The target is a WYL domain-containing protein from Deinococcus wulumuqiensis.

Target sequence: MYQQRRNMRSEIIDAIGDKKIITFTYSGKHRKVEPHCLGENASGNIILRGYQIDGGSISREPEGWKLFKVEGISSLEILDADFDVRKDYKRNDSAMSKIISQI

Starting binder sequence: NDDGGDNSPAGRRERARKKRRLERLLRQMGRIDPRIRDAVRELIRVLRRGGIDAFNAAFKKVLARRAPVISQNKRLQEKADDIVIELENQ

Predicted structure:
């Protein structure tokens, strides 16, 4: 049974603010992600811009910038592991009509 | 065939899944409003023949050209946003 999206949203906001690495399941695969920006797209869905890293033995997805629909995230964990802001990160993500939290 | 990615068996399977999800979203979008139907049918042809990179370029042009139609219909906007997410989730 999944937590409410508001609880997950709050956790992602905290992780962005503290620059903590998160892990979660998305599209059936385990992801390890450096969360950079949380916002709302034009249709009102909450989306996360994060840099996916290949740090775990479970992940099979390529490294790089990803965009995740928060509704599709499950099993979210905030790691006690910091990250540095990616040098090619761009604020005010153009996929988002409203920014909720960003680095 | 789509040459723009990982050519291992796992990479080929992931691209095939992405193409199927994109085509499903496009078919749903085309059923919503007749004014977009012909553009969507052409986008499906581009996806099948030219792969995901060719589709991405064509899709951005359709979004720009059809923005008034898409923005006036929440269901169309939802499908367009979902396609953007699928394209960006490499």
């Amino acid at each position: 049974m999944y937590q409410q999206r508001r609880n997950m949203r709050s956790e992602i906001i905290d992780a962005i603010g503290d620059k903590k690495i998160i892990t979660f399941t998305y599209s059936g695969k385990h992801r390890k992600v450096e969360p950079h920006c949380l916002g709302e797209n034009a249709s009102g869905n909450i989306i996360l811009r994060g840099y996916q890293i290949d740090g775990g033995s479970i992940s099979r997805e390529p490294e790089g910038w990803k965009l995740f629909k928060v509704e599709g995230i499950s099993s979210l964990e905030i790691l006690d592991a910091d990250f540095d802001v990616r040098k090619d990160y761009k604020r005010n993500d153009s996929a988002m009509s409203k920014i909720i939290s960003q680095i | 065939n789509d040459d723009g990615g990982d050519n291992s068996p796992a990479g080929r399977r992931e691209r095939a899944r992405k193409k199927r999800r994109l085509e499903r979203l496009l078919r749903q979008m085309g059923r919503i409003d007749p004014r977009i139907r012909d553009a969507v049918r052409e986008l499906i042809r581009v996806l099948r023949r030219g792969g995901i990179d060719a589709f991405n370029a064509a899709f951005k042009k359709v979004l720009a050209r059809r923005a008034p139609v898409i923005s006036q219909n929440k269901r169309l906007q939802e499908k367009a946003d979902d396609i953007v997410i699928e394209l960006e989730n490499q």

All structures and outcomes below are computed predictions, and none has been tested experimentally.

## Trial 1

The binder receives Arg17→Leu/Lys74→Glu, in helices 1 and 4, where neither original residue holds a steady target contact. The variant is predicted to bind about as well as the starting design, which remains the running best. The new side chains also stay off the target. The pose shifts, bringing binder Asn89 against target Tyr26 and Phe68 while binder Gln77 leaves target Ser43, so gains and losses may cancel.

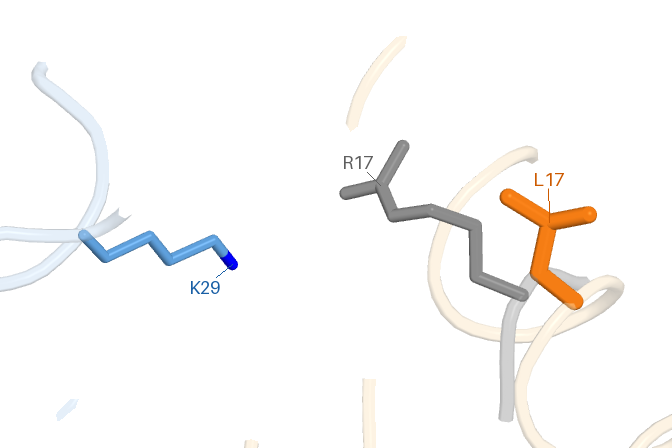
Binder Arg17→Leu near target Lys29, with the old side chain in gray, the new one in orange and the target in blue. These views use one predicted model apiece and draw its polar contacts as dashes; only those that persist from model to model count as bonds in the text.

## Trial 2

Asp81→Glu/Glu88→Ala alters two acids on binder helix 4. Asp81 packs against target Asn41 and hydrogen-bonds to target Ser43, including its backbone, while Glu88 forms a salt bridge with target Arg49 and rests on Leu67. What follows is an impairment of predicted binding, and the pair is dropped. The model finds no reliable placement for the variant. Glutamate may overreach the Ser43 site, and alanine cannot form a salt bridge, but the two effects cannot be separated.

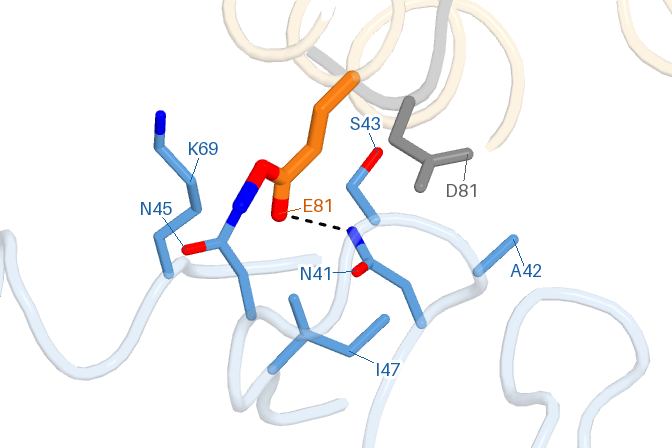
Binder Asp81→Glu with target Asn41, Ala42, Ser43, Asn45, Ile47 and Lys69.

## Trial 3

The mutations are Asn56→Ile/Gln90→Leu. Binder Asn56, in helix 3, has no persistent target contact, and the terminal Gln90 hydrogen-bonds through its backbone to target Lys66. Per the model, binding moves upward, and the variant becomes the running best. The pose shifts, neither new residue settles on the target, and binder Gln77 loses its packing on target Ser43. The contacts do not explain the gain.

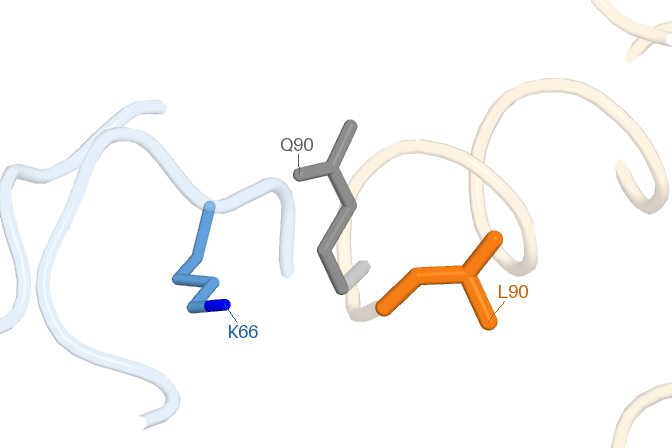
Binder Gln90→Leu with target Lys66.

## Trial 4

Lys18→Leu/Glu88→Ser changes a residue of binder helix 1 that lacks target contacts and one of helix 4 that now only grazes target Trp65, Lys66 and Leu67. In the modelled complex, the variant binds more favorably than the running best and replaces it.

Leu18 stays off the target, while Ser88 packs on target Leu67 and forms a backbone-to-backbone hydrogen bond with it. In the shifted pose, binder Asp53 pairs with target Arg49, and binder Ile56 packs on target Ser94 and Ala95. A smaller residue at 88 may let both helices sit closer, although Leu18 could also contribute.

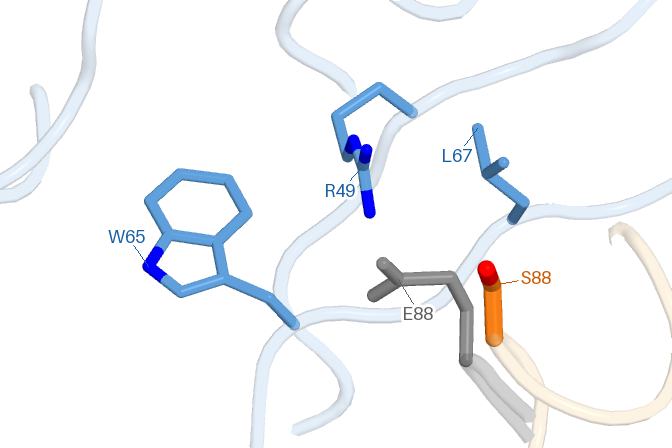
Binder Glu88→Ser with target Arg49, Trp65 and Leu67.

## Trial 5

Asp53→Phe/Leu63→Met falls in binder helix 3, where Asp53 makes the salt bridge to target Arg49 and Leu63 brushes target Ala42. The variant is predicted to underperform the running best by a wide margin and is discarded.

Phe53 only skims target Arg49 and Ser94, and Met63 holds no contact. Binder Ser88 loses its backbone bond to target Leu67, and binder Ile85 leaves target Ile47. Removing the acidic partner of Arg49 is a likely cause.

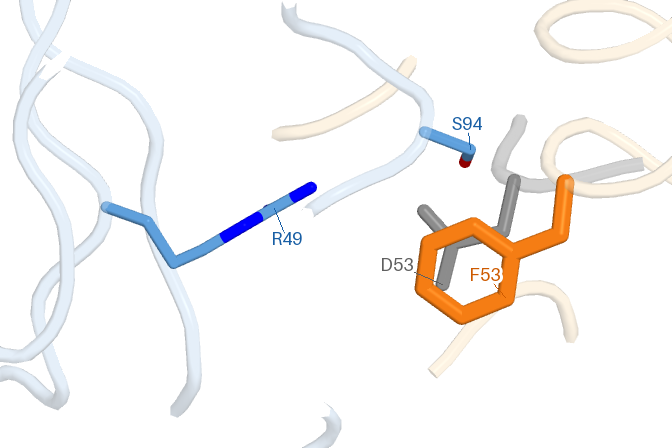
Binder Asp53→Phe with target Arg49 and Ser94.

## Trial 6

The binder takes Glu14→Leu/Ala57→Ser. Glu14, in helix 1, has no steady target contact, and Ala57, in helix 3, lightly touches target Ser94. The mutations greatly weaken predicted binding and are not kept. No dependable binding arrangement emerges, and the sparse original contacts do not account for so large a loss.

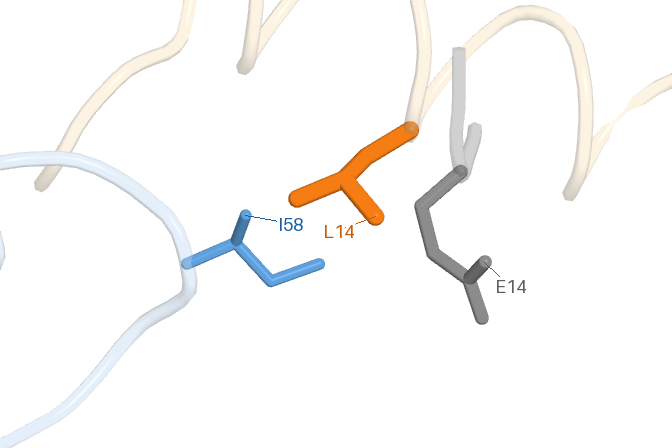
Binder Glu14→Leu near target Ile58, with the variant laid onto the earlier design's pose.

## Trial 7

Ser8→Asp/Asp82→Tyr changes a residue in the binder's N-terminal loop with no lasting target contact, along with the helix 4 acid that pairs with target Lys69. The variant is expected to bind far worse, so the running best stands. Its position on the target is uncertain. Tyrosine cannot supply the negative charge that complements Lys69, though the loop mutation may share responsibility.

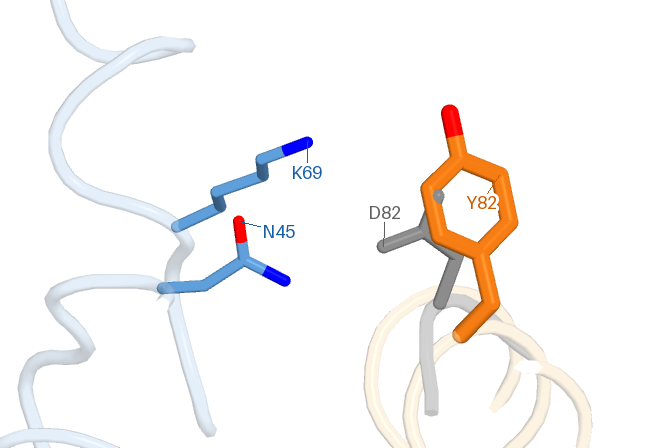
Binder Asp82→Tyr with target Asn45 and Lys69.

## Trial 8

In Ser8→Leu/Asn89→Ile, the same loop position is changed together with the end of binder helix 4. Asn89 packs on target Tyr26 and Phe68 and hydrogen-bonds to target Arg31 and the Leu67 backbone. The computed result is a severe impairment of binding, and the pair is rejected.

The model cannot place this variant with confidence. Isoleucine has no side-chain group for hydrogen bonding, which plausibly removes an anchor. Both Ser8 variants fare badly, however, so the loop cannot be ruled out.

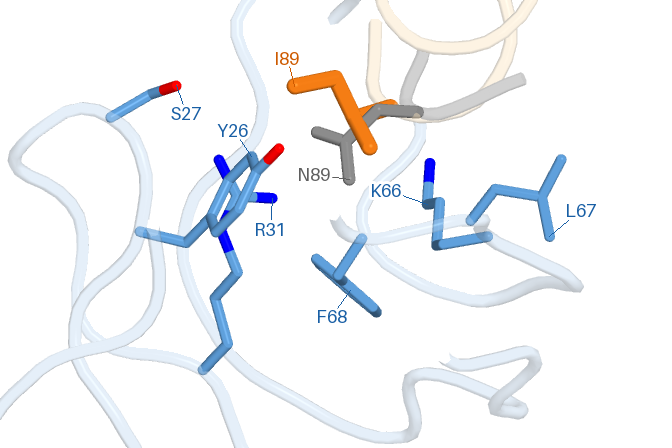
Binder Asn89→Ile with target Tyr26, Ser27, Arg31, Lys66, Leu67 and Phe68.

## Trial 9

Lys60→Arg/Asp82→Tyr replaces binder Lys60, which hydrogen-bonds from helix 3 to the backbone of target Met96, and Asp82, the partner of target Lys69. Predicted binding moves downward relative to the running best, which is retained.

Arg60 packs on target Ser97 in place of the hydrogen bond, and Tyr82 finds no steady contact. This second loss with Tyr82 suggests that the Lys69 salt bridge matters, although neither trial isolates it.

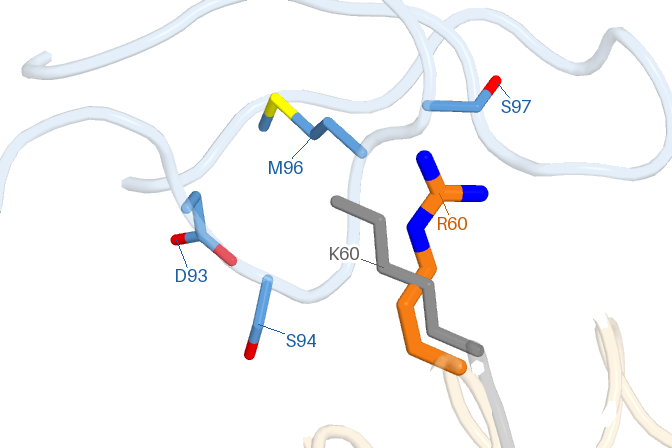
Binder Lys60→Arg with target Asp93, Ser94, Met96 and Ser97.

## Trial 10

Asp81→Gln/Ser88→Tyr changes the binder helix 4 residues that hydrogen-bond to target Ser43 and Leu67, respectively. In the model, the variant binds less favorably than the running best and is set aside.

Gln81 only grazes target Asn41, Ala42 and Ser43. Tyr88 packs on target Arg49 and Leu67 without the backbone bond, and binder Asp53 loses its salt bridge to Arg49. The ring may crowd that pairing, and its packing appears not to repay the lost polar contacts.

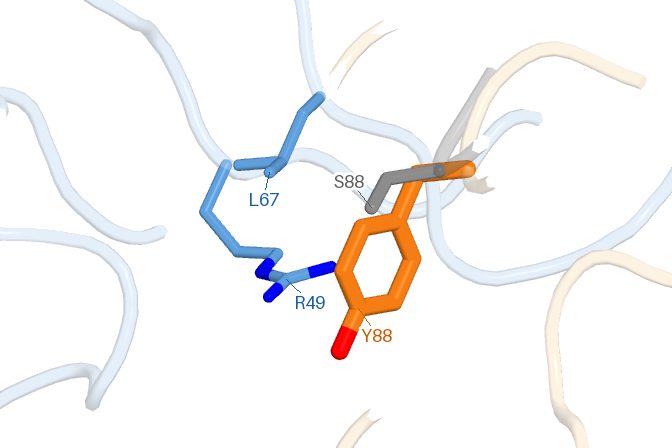
Binder Ser88→Tyr with target Arg49 and Leu67.

## Trial 11

Asp53→Glu/Lys60→Pro alters the binder helix 3 residues that engage target Arg49 and the Met96 backbone. The variant is predicted to underperform the running best and is not carried forward.

The pose shifts, leaving Glu53 with only a glancing contact to target Arg60 and Pro60 with none. Binder Ile56 comes off target Ser94 and Ala95. Proline lacks a backbone amide hydrogen and tends to distort helices, so it may displace this whole face of helix 3.

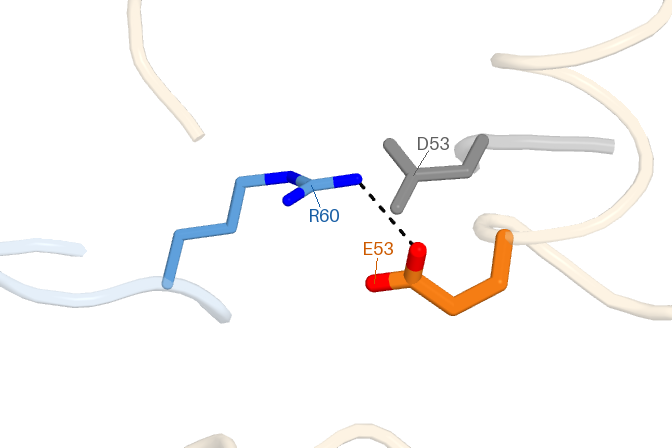
Binder Asp53→Glu with target Arg60, with the old binder laid onto the new pose.

## Trial 12

Asp6→Gly/Lys60→Trp changes a binder loop residue without steady target contacts and the lysine bonded to the target Met96 backbone. The mutations weaken modelled binding, leaving the running best unchanged.

Trp60 packs on target Leu67, Ser94 and Ala95, and Gly6 forms a backbone hydrogen bond with target Ser59. The binder moves, however, breaking the salt bridge from its Asp53 to target Arg49 and the packing of its Ile56. The bulky indole may take the place of Ile56 at the expense of a better arrangement.

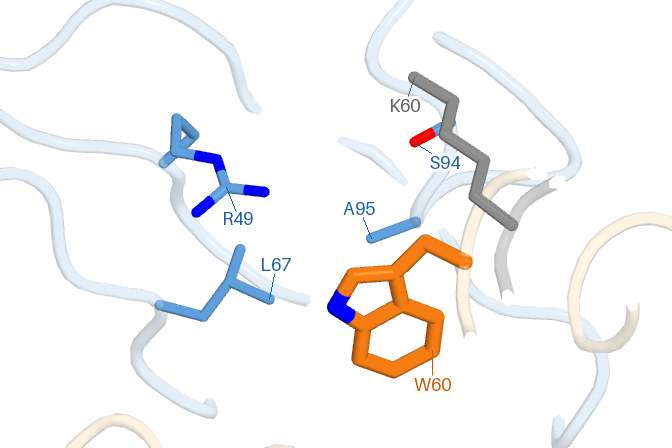
Binder Lys60→Trp with target Arg49, Leu67, Ser94 and Ala95, with the old binder laid onto the new pose.

## Trial 13

Asp53→Glu/Asp81→Asn makes conservative changes to the binder acids that face target Arg49 and Ser43. The variant is predicted to bind worse and is dropped.

Glu53 keeps the Arg49 salt bridge. Asn81 retains a hydrogen bond to target Ser43 but loses the one to its backbone, and binder Ser88 loses its backbone bond to target Leu67. Asparagine matches aspartate in size but trades an accepting oxygen for a donor, which may suit the Ser43 site poorly.

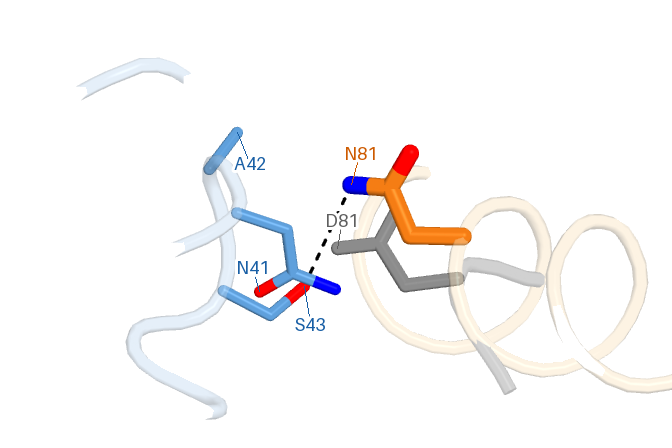
Binder Asp81→Asn with target Asn41, Ala42 and Ser43.

## Trial 14

Asp53→Glu is made alone, lengthening the binder's partner for target Arg49 by one methylene. The predicted effect is enhanced binding, and the variant becomes the running best.

The salt bridge persists. Binder Asp81 gains packing on target Asn41, and binder Asp6 and Ser8 hydrogen-bond to target Ser57 and Ser59, although binder Ser88 loses its backbone bond to target Leu67. The extra reach may let the binder settle while keeping the charge pair. This result also points to Pro60 and Asn81 as the liabilities in trials 11 and 13.

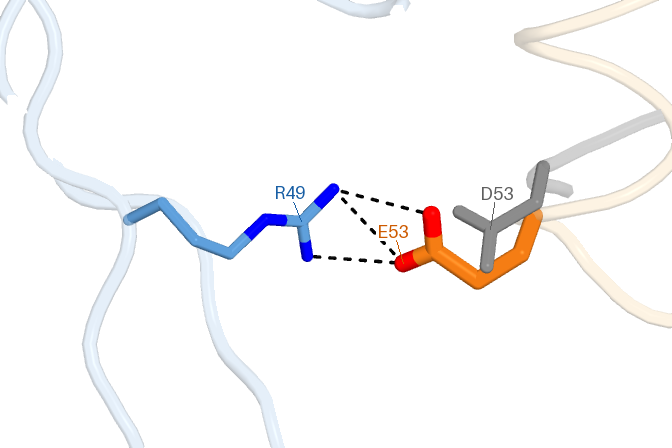
Binder Asp53→Glu with target Arg49.

## Trial 15

Asp2→Val/Asp81→Tyr replaces a binder loop residue with no lasting target contact and the aspartate that packs on target Asn41 and hydrogen-bonds to Ser43. Per the model, binding moves sharply downward, and the pair is discarded.

Val2 stays off the target, while Tyr81 lies against target Asn41, Ala42 and Ser43 without hydrogen bonds. The pose shifts, and binder Asp6 releases target Ser57 and Ser59. An aromatic ring appears to be a poor substitute for a compact carboxylate here.

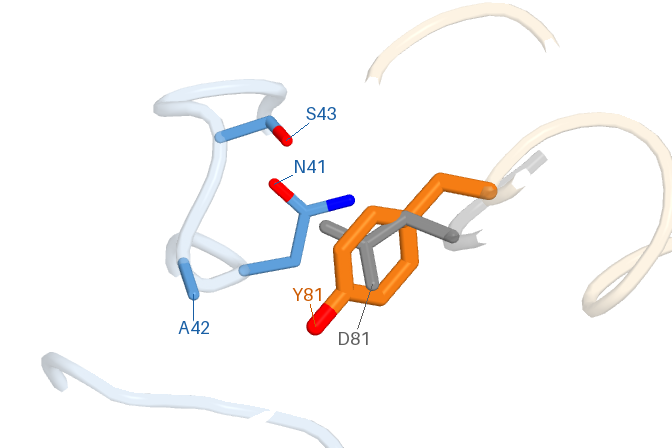
Binder Asp81→Tyr with target Asn41, Ala42 and Ser43.

## Trial 16

Leu87→Ile is a single mutation in binder helix 4, at a position with no steady target contact. In the computed complex, the variant binds far less favorably than the running best, which stands.

Ile87 does not contact the target either, yet the pose shifts. Binder Asp6 loses its bonds to target Ser57 and Ser59, while binder Glu14 gains a salt bridge with target Lys29. The effect is probably indirect, perhaps because β-branched isoleucine disturbs the helix or its packing within the binder.

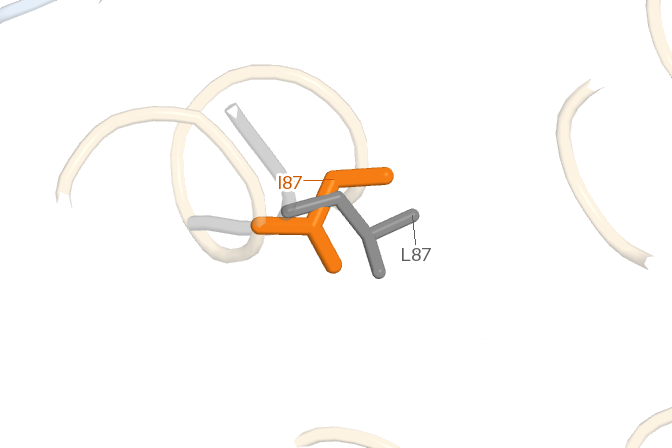
Binder Leu87→Ile, with no target residue close enough to be drawn.

## Trial 17

Arg75→Glu/Ala80→Ile changes two residues of binder helix 4 that hold no target contact. The variant is predicted to outperform the running best and takes its place.

Neither new residue engages the target, and the hydrogen bonds from binder Asp6 to target Ser57 and from binder Ser8 to target Ser59 disappear. The contacts leave the gain unexplained. Firmer internal packing or a more negative charge near the target's basic residues could contribute.

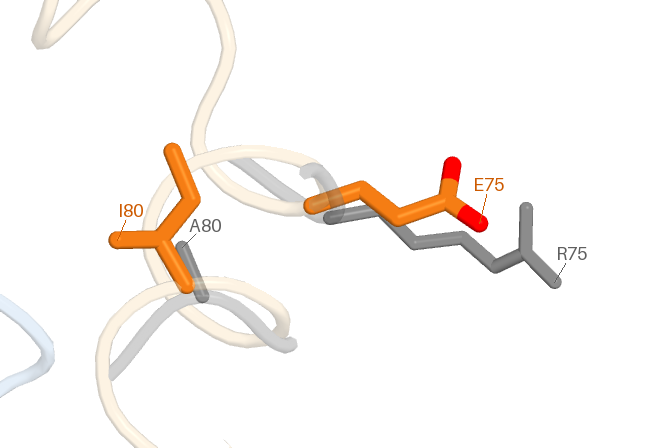
Binder Arg75→Glu/Ala80→Ile, with no target residue close enough to be drawn.

## Trial 18

Ser71→Ala/Asp81→Leu pairs a binder helix 3 position that lacks target contacts with the aspartate held against target Asn41 and Ser43. The mutations weaken predicted binding and are not adopted.

Ala71 makes no contact, and Leu81 packs on target Ala42 and Ser43, while binder Gln77 loses its hold on Ala42. Leucine is close to aspartate in shape but cannot accept hydrogen bonds, which probably accounts for the decline.

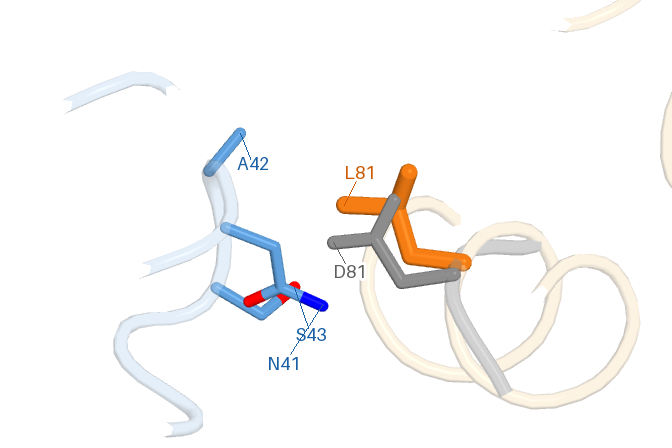
Binder Asp81→Leu, from the variant with Ser71→Ala, with target Asn41, Ala42 and Ser43.

## Trial 19

Asp81→Leu/Leu87→Ile changes the binder's hydrogen-bonding partner for target Ser43 and a helix 4 residue with no steady target contact. The variant is expected to bind worse, and the running best is retained.

Leu81 packs only on target Ala42, which binder Gln77 again leaves, and Ile87 stays off the target. Binder Ile85 gains packing on target Lys69. Both mutations appear in earlier unfavorable variants, so either may contribute.

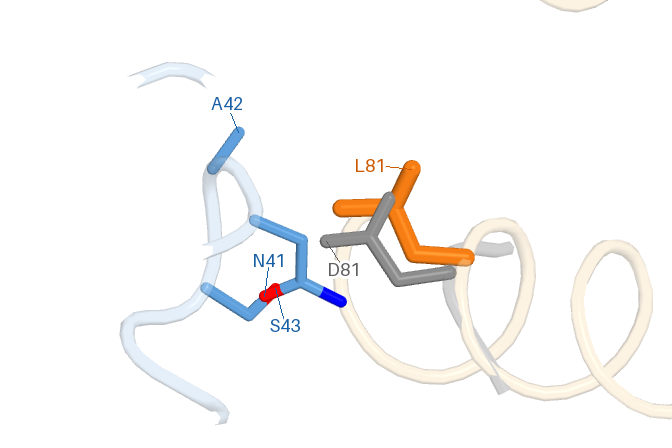
Binder Asp81→Leu, from the variant with Leu87→Ile, with target Asn41, Ala42 and Ser43.

## Overall best design

The best design comes from trial 17 and carries Lys18→Leu/Asp53→Glu/Asn56→Ile/Arg75→Glu/Ala80→Ile/Glu88→Ser/Gln90→Leu. It is predicted to bind far better than the starting design, with a confidently modelled interface.

Final binder sequence: NDDGGDNSPAGRRERARLKRRLERLLRQMGRIDPRIRDAVRELIRVLRRGGIEAFIAAFKKVLARRAPVISQNKELQEKIDDIVIELSNL

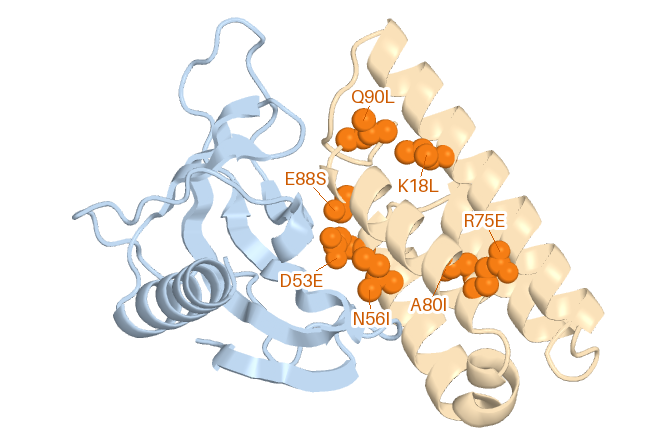
The final complex, with the target in pale blue, the binder in pale orange and the side chains that differ from the start as orange spheres.

## What the target wants from a binder

The predictions favor a binder that presents precisely placed acids and compact polar groups from helices 3 and 4. The best-supported requirement is aspartate at binder position 81, hydrogen-bonded to target Ser43 and packed on Asn41. Every variant with glutamate, glutamine, asparagine, tyrosine or leucine there is predicted to bind worse. Target Arg49 calls for an acid at binder position 53, preferably glutamate, and target Lys69 appears to favor aspartate at 82.

Around target Leu67, the predictions favor a small residue such as serine at binder position 88, hydrophobic packing from Ile85, and Asn89 bonded to the Leu67 backbone and target Arg31. Binder Ile56 covers target Ser94 and Ala95, with binder Lys60 also resting on Ser94, while binder Gln77 and Glu78 pack on target Ala42 and Ser43. Most of these preferences rest on paired mutations or modelled contacts and are less certain.

The predictions disfavor trading these polar contacts for aromatic or aliphatic bulk, and they disfavor proline, tryptophan and possibly arginine at binder position 60. Positions away from the target also need care: binder Leu87 is best retained, and the Glu75/Ile80 pair improves predicted binding without any steady target contact.